# Substitutions in an antibody Fv against a DUF1831 domain-containing protein

Target, a DUF1831 domain-containing protein (residues unprefixed): MTKIVVQGMNGEMSVDDDKIKIKHTAPLFPGKREVTLDIHSLQAVVYKKAHILITGFLKLVPKGDNPMLYQTASLHQMGKDELAIVLRAFENTNPKDAEHFYNYVVGRLNQIKAAENNQL

Starting Fv (heavy chain H:, light chain L:, each numbered sequentially): VH: QVQLQQSGPRLVRPSQTLSLTCAISGDSINAPKRAWSWIRQSPSRGLEWLGRTILFKGWENDYAVSVKSRITVNPDTSRNQFTLQLNSVTPEDTALYYCARSLDIDFLDIFDYWGQGTLVTVSS VL: QSALTQPASVSGSPGQSITISCTGTSSNIGRFGFVSWYQQHPDKAPKVLLYDVSVRLSGVSSRFSGSKSGNTASLTISGLQAEDQADYHCSSLNESWLDVFGGGTKLTVL

Here is the predicted structure of the unmutated complex.
């Protein structure tokens, strides 16, 4: 059992095996603050590392979306995205947790891609 | 040097629409990752942020809850300016109105350039 | 509803240090930490002094400093000077990414 939890400025993102949950501290949409998805529904994760005075984020990119759109994403865009959390190297965020989450999910995505390619 | 120059009527009657314009020089409203805001000031409420328009992969707007049903902020890219429209005004909307630029869309609460201010009176 | 509370007025004598408080909630100052401070002289637009709680803009005197504890941010002015007499405003982003301001504090230099 693997559970990794990332605390962000505006919410929490966690992974347990292949199940990811995102919970925001305030409603982004009427009546909803939590999203659950399976890693198989993703094509990528975009991670911008937070530093002192530099805001970062984690963005989950579902199949059918374009991860290149998020390479230049803004704090404003990410703060309103239901599949993202905003990160800071300040107070209640830990950059090692975000890095661990990113590496775990990317590792699983690579395994999924490898399994799909082996069926050829 | 960035400068924000405001214009618009200084007297508006109740129930009418307050319209103000902010002309930008030394910067471009088309520059990506810019945010442009309207902020008002009154003795009873102090500074009050009203709303903004942002250019990032398209135009987006954010509005304060207190005015969200009555406010529109529009970019005018051909004239390098942006406008405030506040509908159905009452005397409670009497204030000194400022336009302002946010430093960057990642620094929305840092208003580094302000217009000169326009005192708008809402009265019969 | 993320109003920030500041004292209406503060006074001090030249050379003293004074502190202006700005109290919000966990949904803005407490959790986000996006706190900015503005100085406003009479008949002038506000001028940003600090952002991100404690970071001074270029050209702002080191006499101005900022801090935060819990839901309260503080602006401290050391070595008070006559030209520091002004109104001071705090601001924060809230958890909906909207800007909110404090009510303002009038600083009088005696």
């Amino acid at each position: 059992m693997t559970k990794i939890v990332v605390q962000g400025m505006n919410g929490e993102m966690s992974v347990d095996d292949d199940k990811i949950k995102i919970k925001h501290t305030a409603p982004l949409f009427p009546g909803k603050r939590e999203v659950t998805l399976d890693i198989h529904s993703l094509q990528a994760v975009v991670y911008k590392k937070a530093h002192i005075l530099i805001t970062g984020f984690l963005k989950l990119v579902p199949k059918g979306d374009n991860p290149m759109l998020y390479q230049t994403a803004s704090l404003h865009q990410m703060g309103k995205d239901e599949l993202a959390i905003v990160l800071r190297a300040f107070e209640n965020t830990n950059p090692k947790d975000a890095e661990h989450f990113y590496n775990y999910v990317v590792g699983r995505l690579n395994q999924i891609k490898a399994a799909e390619n082996n069926q050829l | 040097q960035v400068q924000l120059q405001q214009s618009g009527p200084r007297l508006v009657r109740p129930s009418q629409t307050l319209s103000l314009t902010c002309a930008i020089s030394g910067d471009s409203i088309n520059a990506p990752k810019r945010a442009w805001s309207w902020i008002r000031q009154s003795p009873s409420r102090g500074l009050e942020w009203l709303g903004r328009t942002i250019l990032f992969k398209g135009w987006e707007n954010d509005y304060a809850v207190s005015v969200k049903s009555r406010i529109t902020v529009n970019p005018d890219t051909s004239r390098n300016q942006f406008t405030l429209q506040l509908n159905s005004v009452t005397p409670e909307d009497t204030a000194l109105y400022y336009c302002a630029r946010s430093l960057d869309i990642d620094f929305l609460d840092i208003f580094d350039y302000w217009g000169q201010g326009t005192l708008v009176t809402v009265s019969s | 509803q993320s109003a920030l509370t500041q004292p209406a007025s503060v006074s001090g004598s030249p050379g003293q240090s004074i502190t202006i408080s700005c109290t919000g909630t966990s949904s803005n100052i407490g959790r986000f930490g996006f706190v900015s401070w503005y100085q406003q002289h009479p008949d002038k637009a506000p001028k940003v002094l600090l952002y991100d709680v404690s970071v001074r803009l270029s050209g702002v005197s080191s006499r101005f400093s900022g801090s935060k504890s819990g839901n309260t941010a503080s602006l401290t002015i050391s070595g008070l000077q006559a030209e520091d007499q002004a109104d001071y405003h705090c601001s924060s982003l809230n958890e909906s990414w909207l800007d909110v301001f404090g009510g303002g504090t009038k600083l009088t230099v005696l």

All structures and binding outcomes here were predicted by computation, and none was measured.

## H:F56→M

H:F56→M, in CDR-H2, decreased predicted affinity. The phenylalanine had rested against target residues A73 and Q77, and a flexible methionine probably replaced its flat ring poorly. The variant could not be placed reliably on the target, so the starting Fv remained the working design.

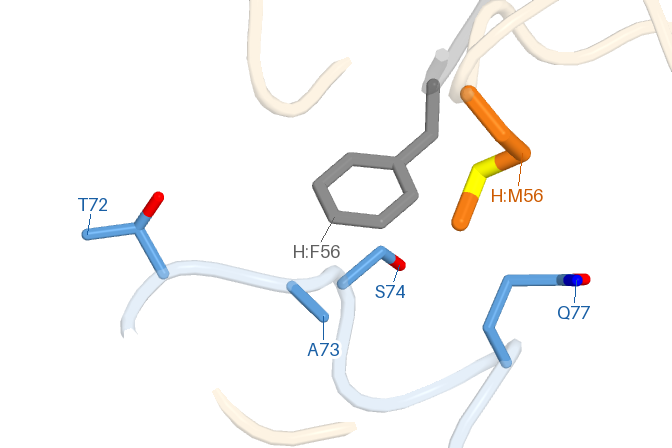
H:F56→M near T72, A73, S74 and Q77, with the old side chain in gray, the new one in orange and target residues in blue. Here and below, any dashes link polar atoms that lie close in one sampled model; the text counts only contacts that most of the models share.

## H:K33→G and L:G33→Y

Combining H:K33→G in CDR-H1 with L:G33→Y in CDR-L1 was predicted to be strongly deleterious. The original residues had only grazed T72 and R88, respectively, and the variant gave no dependable complex, so contacts did not explain the loss. Adding or removing a glycine may have altered either loop's shape. Neither substitution was kept.

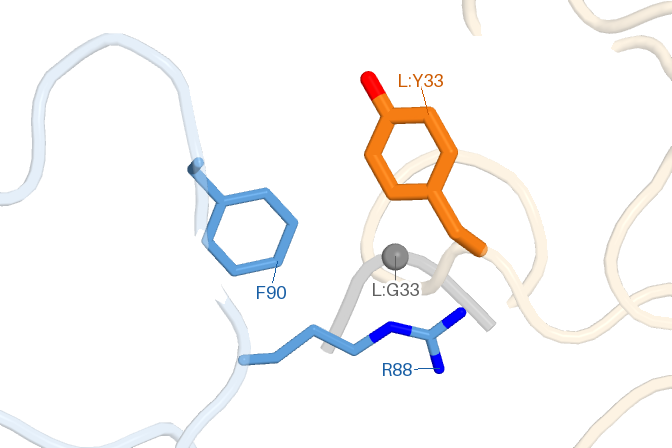
L:G33→Y beside target residues R88 and F90.

## H:R52→L and L:F34→M

The variant carrying H:R52→L and L:F34→M underperformed in silico and was dropped. In CDR-H2, H:R52 had made only marginal contact with H76, whereas L:F34 in CDR-L1 had lain against M9, L75 and R88. Losing the ring was a plausible cause, but the binding mode was uncertain and this variant could not separate the two substitutions.

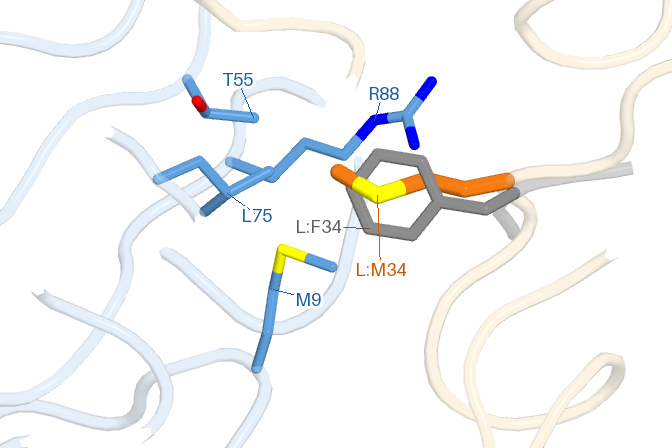
L:F34→M among target residues M9, T55, L75 and R88.

## H:D104→Q

Predicted affinity increased with H:D104→Q in CDR-H3, and this variant became the working design. The aspartate had lacked a steady partner. Glutamine, which is longer and can donate hydrogen bonds, bonded to the backbone of T72 and A73 and leaned on S74. A neutral amide probably suited these backbone groups better than a carboxylate.

Elsewhere, H:F107 gained a main-chain hydrogen bond with L75, H:K33 settled against T72 and H:F56 reached L69. Packing was lost between H:I54 and H76, and between L:V55 and L53.

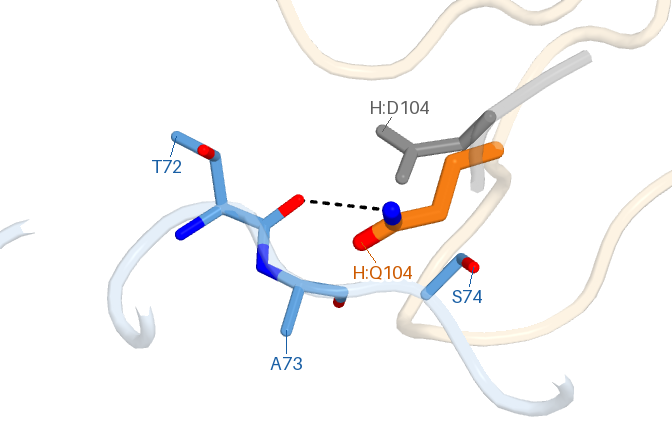
H:D104→Q with T72, A73 and S74, the old binder superposed on the new pose.

## H:F56→Y and L:W97→F

Together, H:F56→Y and L:W97→F had a strongly negative predicted effect and were not retained. H:F56 had contacted L69, Y70, A73 and Q77. In CDR-L3, L:W97 had covered N10, L75, H76, G79 and K80 and hydrogen-bonded to the G79 backbone.

Both positions stayed aromatic, but tyrosine adds a hydroxyl that needs room, and phenylalanine lacks tryptophan's breadth and ring NH. Either change could have been responsible, and no trustworthy structure emerged.

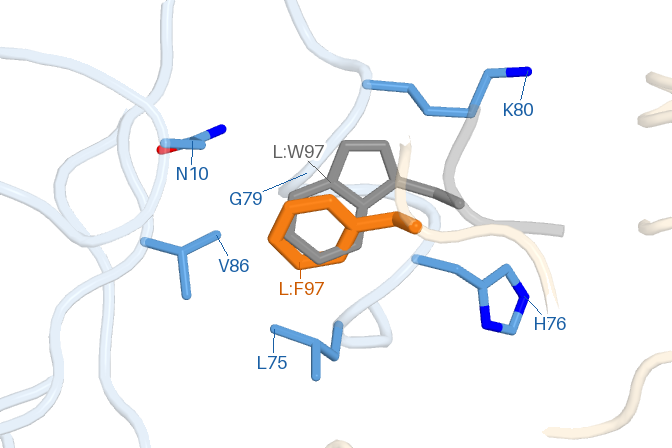
L:W97→F with target residues N10, L75, H76, G79, K80 and V86.

## H:F107→S

H:F107→S in CDR-H3 was predicted to be severely damaging. The phenylalanine had nestled among K48, T55, F57, A73, S74, L75 and M78, where target strands meet a loop and a helix. Serine could in principle preserve the main-chain bond to L75, but it probably left this partly hydrophobic site unfilled. The new contacts could not be determined, and H:F107 stayed.

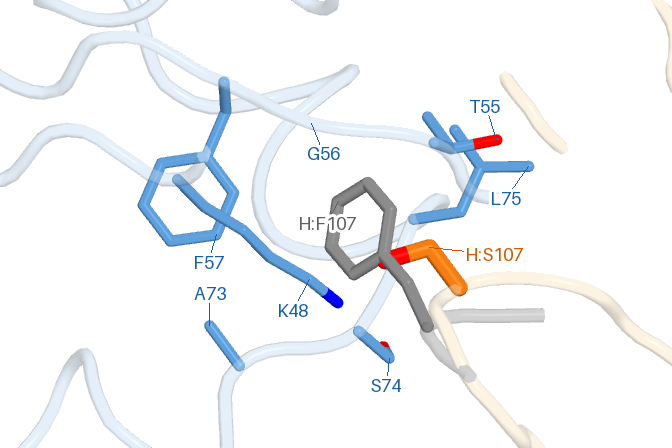
H:F107→S amid target residues including K48, T55, F57 and L75.

## L:F34→M

On its own, L:F34→M sharply decreased predicted affinity and was rejected. In the working design, the ring lay against M9, T55, L75 and R88. Although the variant's placement was unresolved, the result suggested that hydrophobicity was not enough, and that a rigid aromatic face better suited these aliphatic groups and the arginine.

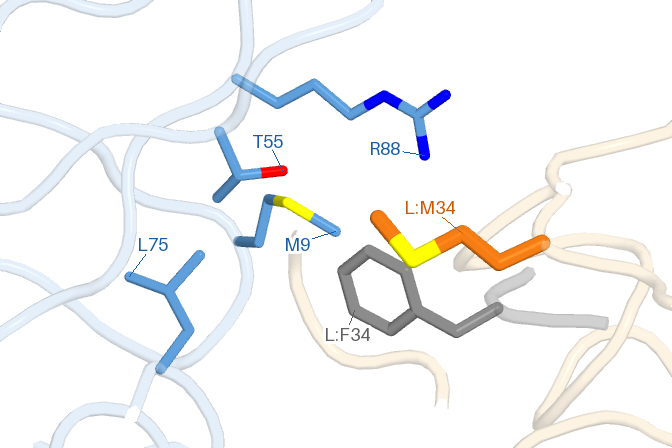
L:F34→M next to M9, T55, L75 and R88 of the target.

## H:E60→M and H:Q104→R

Pairing H:E60→M in CDR-H2 with H:Q104→R underperformed by a wide margin in silico, leaving the working design unchanged. H:E60 had merely brushed Q77, while H:Q104 had bonded to the T72 and A73 backbone. A longer, charged arginine may have fitted poorly there, but no reliable complex was obtained, and removing the glutamate could also have mattered.

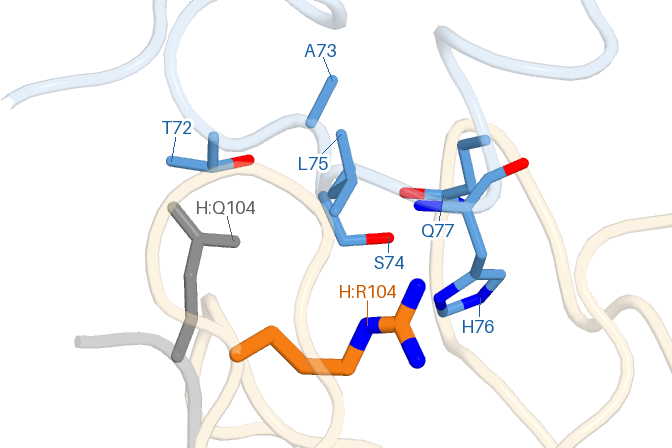
H:Q104→R along target residues T72 to Q77, the variant superposed on the earlier design's pose.

## L:E95→S

L:E95→S in CDR-L3 was predicted to be neutral. The glutamate had touched L28, and serine made no lasting contact. That pairing of a charged side chain with a leucine apparently contributed little. The working design kept L:E95.

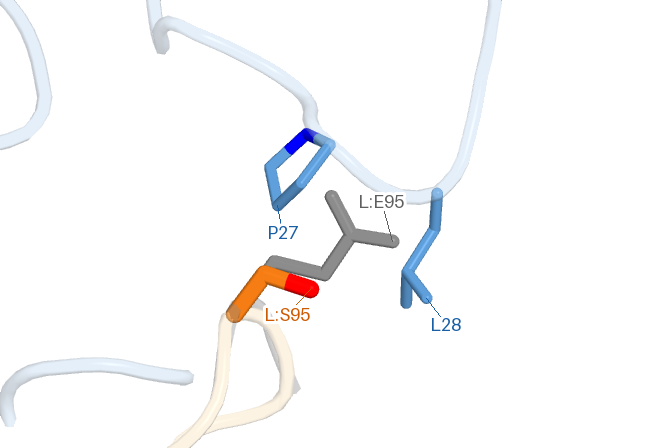
L:E95→S near target residues P27 and L28.

## L:W97→T

Predicted affinity decreased steeply with L:W97→T, which was discarded. Tryptophan had spanned N10 and the helical residues L75, H76, G79 and K80. The variant had no well-defined binding mode, but a short, branched threonine was unlikely to cover that surface or reach the G79 backbone for a hydrogen bond.

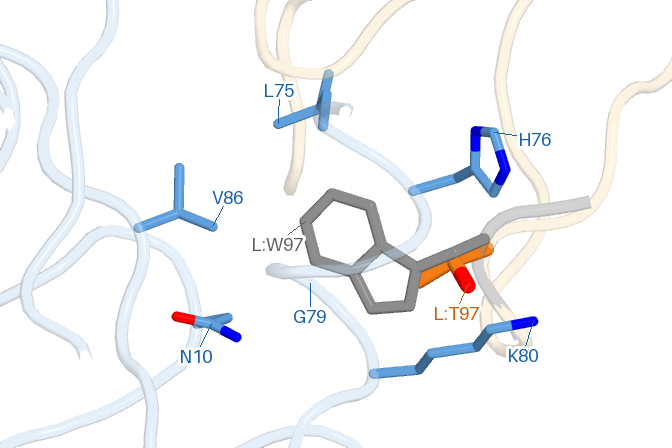
L:W97→T with N10, L75, H76, G79, K80 and V86, the variant overlaid on the earlier design's pose.

## H:K57→L

The predicted effect of H:K57→L in CDR-H2 was strongly negative. Lysine had formed a salt bridge with D65, hydrogen-bonded to Y70 and lain along L69. Leucine's contacts could not be modelled with confidence, but its side chain can supply neither polar interaction, which likely explained the loss. The lysine was retained.

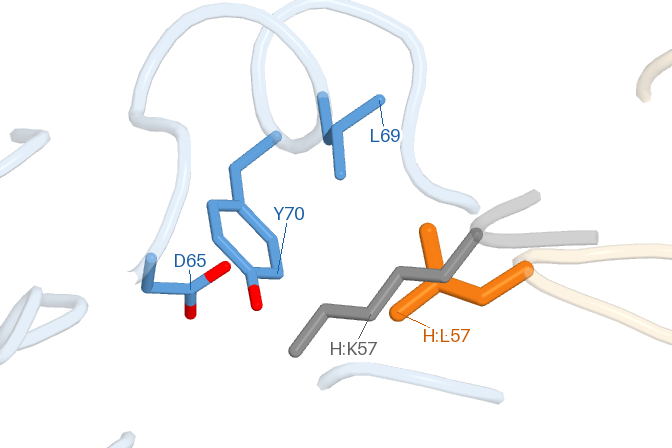
H:K57→L beside target residues D65, L69 and Y70.

## H:I54→D

H:I54→D in CDR-H2 was predicted to be beneficial and entered the working design. Isoleucine had only skimmed H76 and Q77, whereas aspartate hydrogen-bonded to both. Nearby, H:F56 gained contact with M78. A small hydrogen-bond acceptor seemed to match this polar part of the helix better than a hydrocarbon side chain.

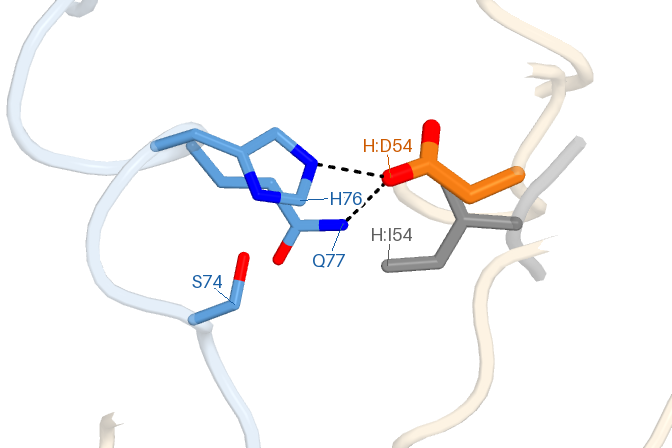
H:I54→D with target residues S74, H76 and Q77.

## L:F32→R

L:F32→R in CDR-L1 was predicted to be tolerated, with essentially no change, and was not carried forward. Arginine preserved the contact with M9, perhaps through its aliphatic stem, although the hydrogen bond from this position's backbone to R88 disappeared. Unlike L:F34, this position did not appear to need a ring.

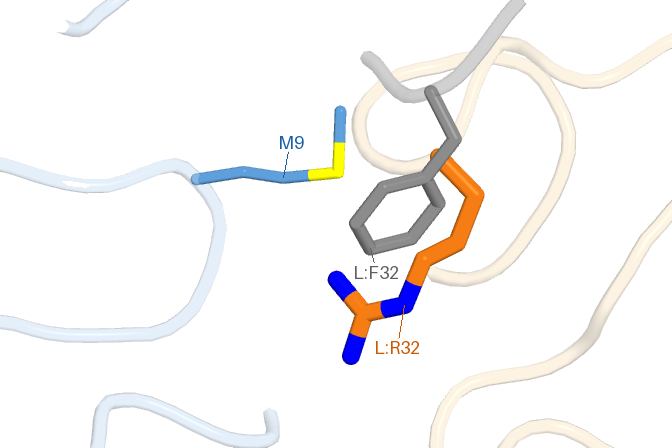
L:F32→R next to target residue M9.

## H:Q104→W and L:W97→Y

With H:Q104→W and L:W97→Y, predicted affinity decreased, and neither was adopted. H:W104 kept the hydrogen bond to the T72 backbone and lost the one to A73, while lying against A73, S74 and Q77. L:Y97 hydrogen-bonded to N10 and still met L28, L75, H76 and G79, but gave up the G79 backbone bond and contact with K80 and V86.

Elsewhere, L:E95 reached P27 and L:F34 lost T55. The missing bonds to the target backbone may have outweighed the gains, though the cost could not be assigned to either substitution.

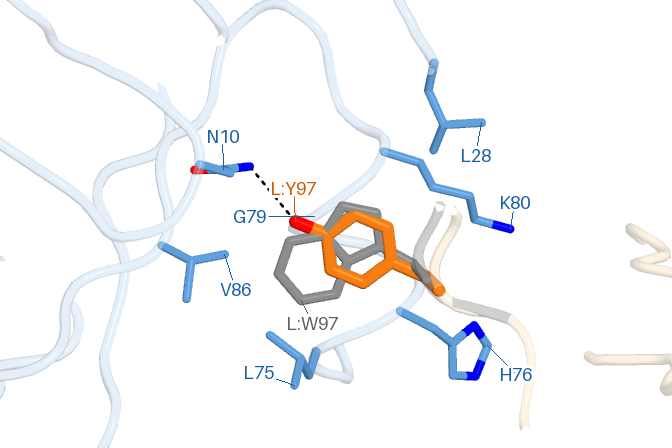
L:W97→Y among target residues N10, L28, L75, H76, G79, K80 and V86.

## H:R52→Y

H:R52→Y was predicted to be deleterious and was set aside. By this stage, the arginine both rested against H76 and hydrogen-bonded to it, while tyrosine made only glancing contact with H76 and K80. H:D54 also lost its bond to H76, L:W97 its packing there, and H:F56 its contact with M78. The bulky ring may thus have disturbed the fit of several residues around the helix.

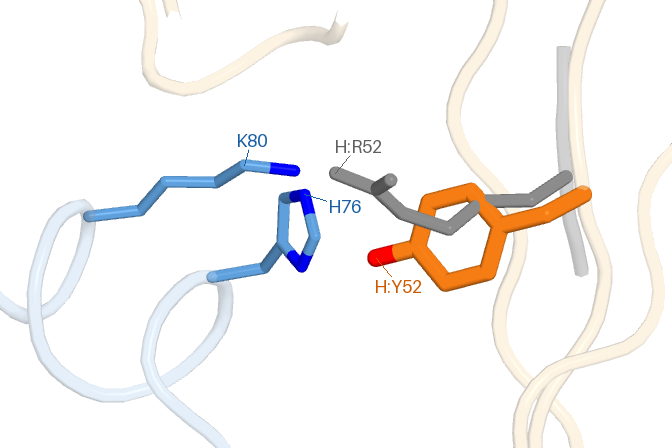
H:R52→Y near target residues H76 and K80.

## H:A35→I and L:V55→K

The variant with H:A35→I in CDR-H1 and L:V55→K in CDR-L2 outperformed the working design in silico and replaced it. Neither original residue had been in steady contact with the target. The larger H:I35 reached H76, while L:K55 lay against L53 and hydrogen-bonded to its backbone.

These additions apparently outweighed losing the H:R52 hydrogen bond to H76 and the packing of H:F56 with M78 and H:Q104 with S74. Neither substitution was tested alone, so the gain belonged to the pair.

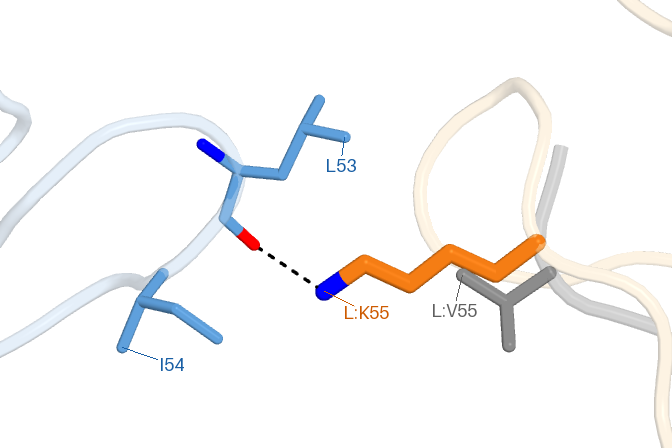
L:V55→K beside target residues L53 and I54.

## Final design and what the predictions favored

The best design overall carried H:A35→I, H:I54→D, H:D104→Q and L:V55→K, and it far outperformed the starting Fv in silico.

Final sequence: VH: QVQLQQSGPRLVRPSQTLSLTCAISGDSINAPKRIWSWIRQSPSRGLEWLGRTDLFKGWENDYAVSVKSRITVNPDTSRNQFTLQLNSVTPEDTALYYCARSLQIDFLDIFDYWGQGTLVTVSS VL: QSALTQPASVSGSPGQSITISCTGTSSNIGRFGFVSWYQQHPDKAPKVLLYDVSKRLSGVSSRFSGSKSGNTASLTISGLQAEDQADYHCSSLNESWLDVFGGGTKLTVL

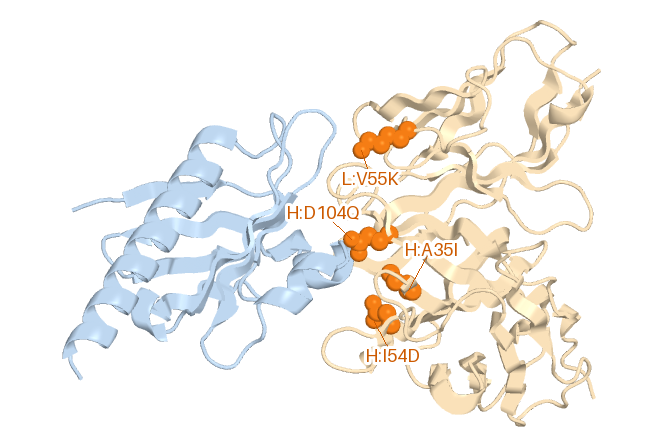
The final complex, with the target in pale blue, the binder in pale orange and side chains that differ from the start as orange spheres.

The predictions favored an aromatic core around target L75: H:F107 toward F57 and M78, L:F34 toward M9 and R88, and L:W97 along the helix with a hydrogen bond to G79. A further ring, H:F56, covered L69, Y70, A73 and Q77.

Around these rings, they favored polar side chains with matching partners: an amide at H:104 for the T72 and A73 backbone, aspartate at H:54 for H76 and Q77, lysine at H:57 for D65 and Y70, and arginine at H:52 beside H76. Longer side chains at H:35 (hydrophobic) and L:55 (a hydrogen-bond donor) were favored jointly. Salt bridges from H:D62 to K80, H:D106 to K48 and L:D52 to R88 were also modelled, but never probed.

L:F32 and L:E95 tolerated the replacements tried. The predictions argued against exchanging the core rings or H:F56 for small or flexible side chains, making H:57 nonpolar, or placing tyrosine at H:52. Even swaps between aromatics at H:56 and L:97, tested only in double variants, came with lower predicted affinity.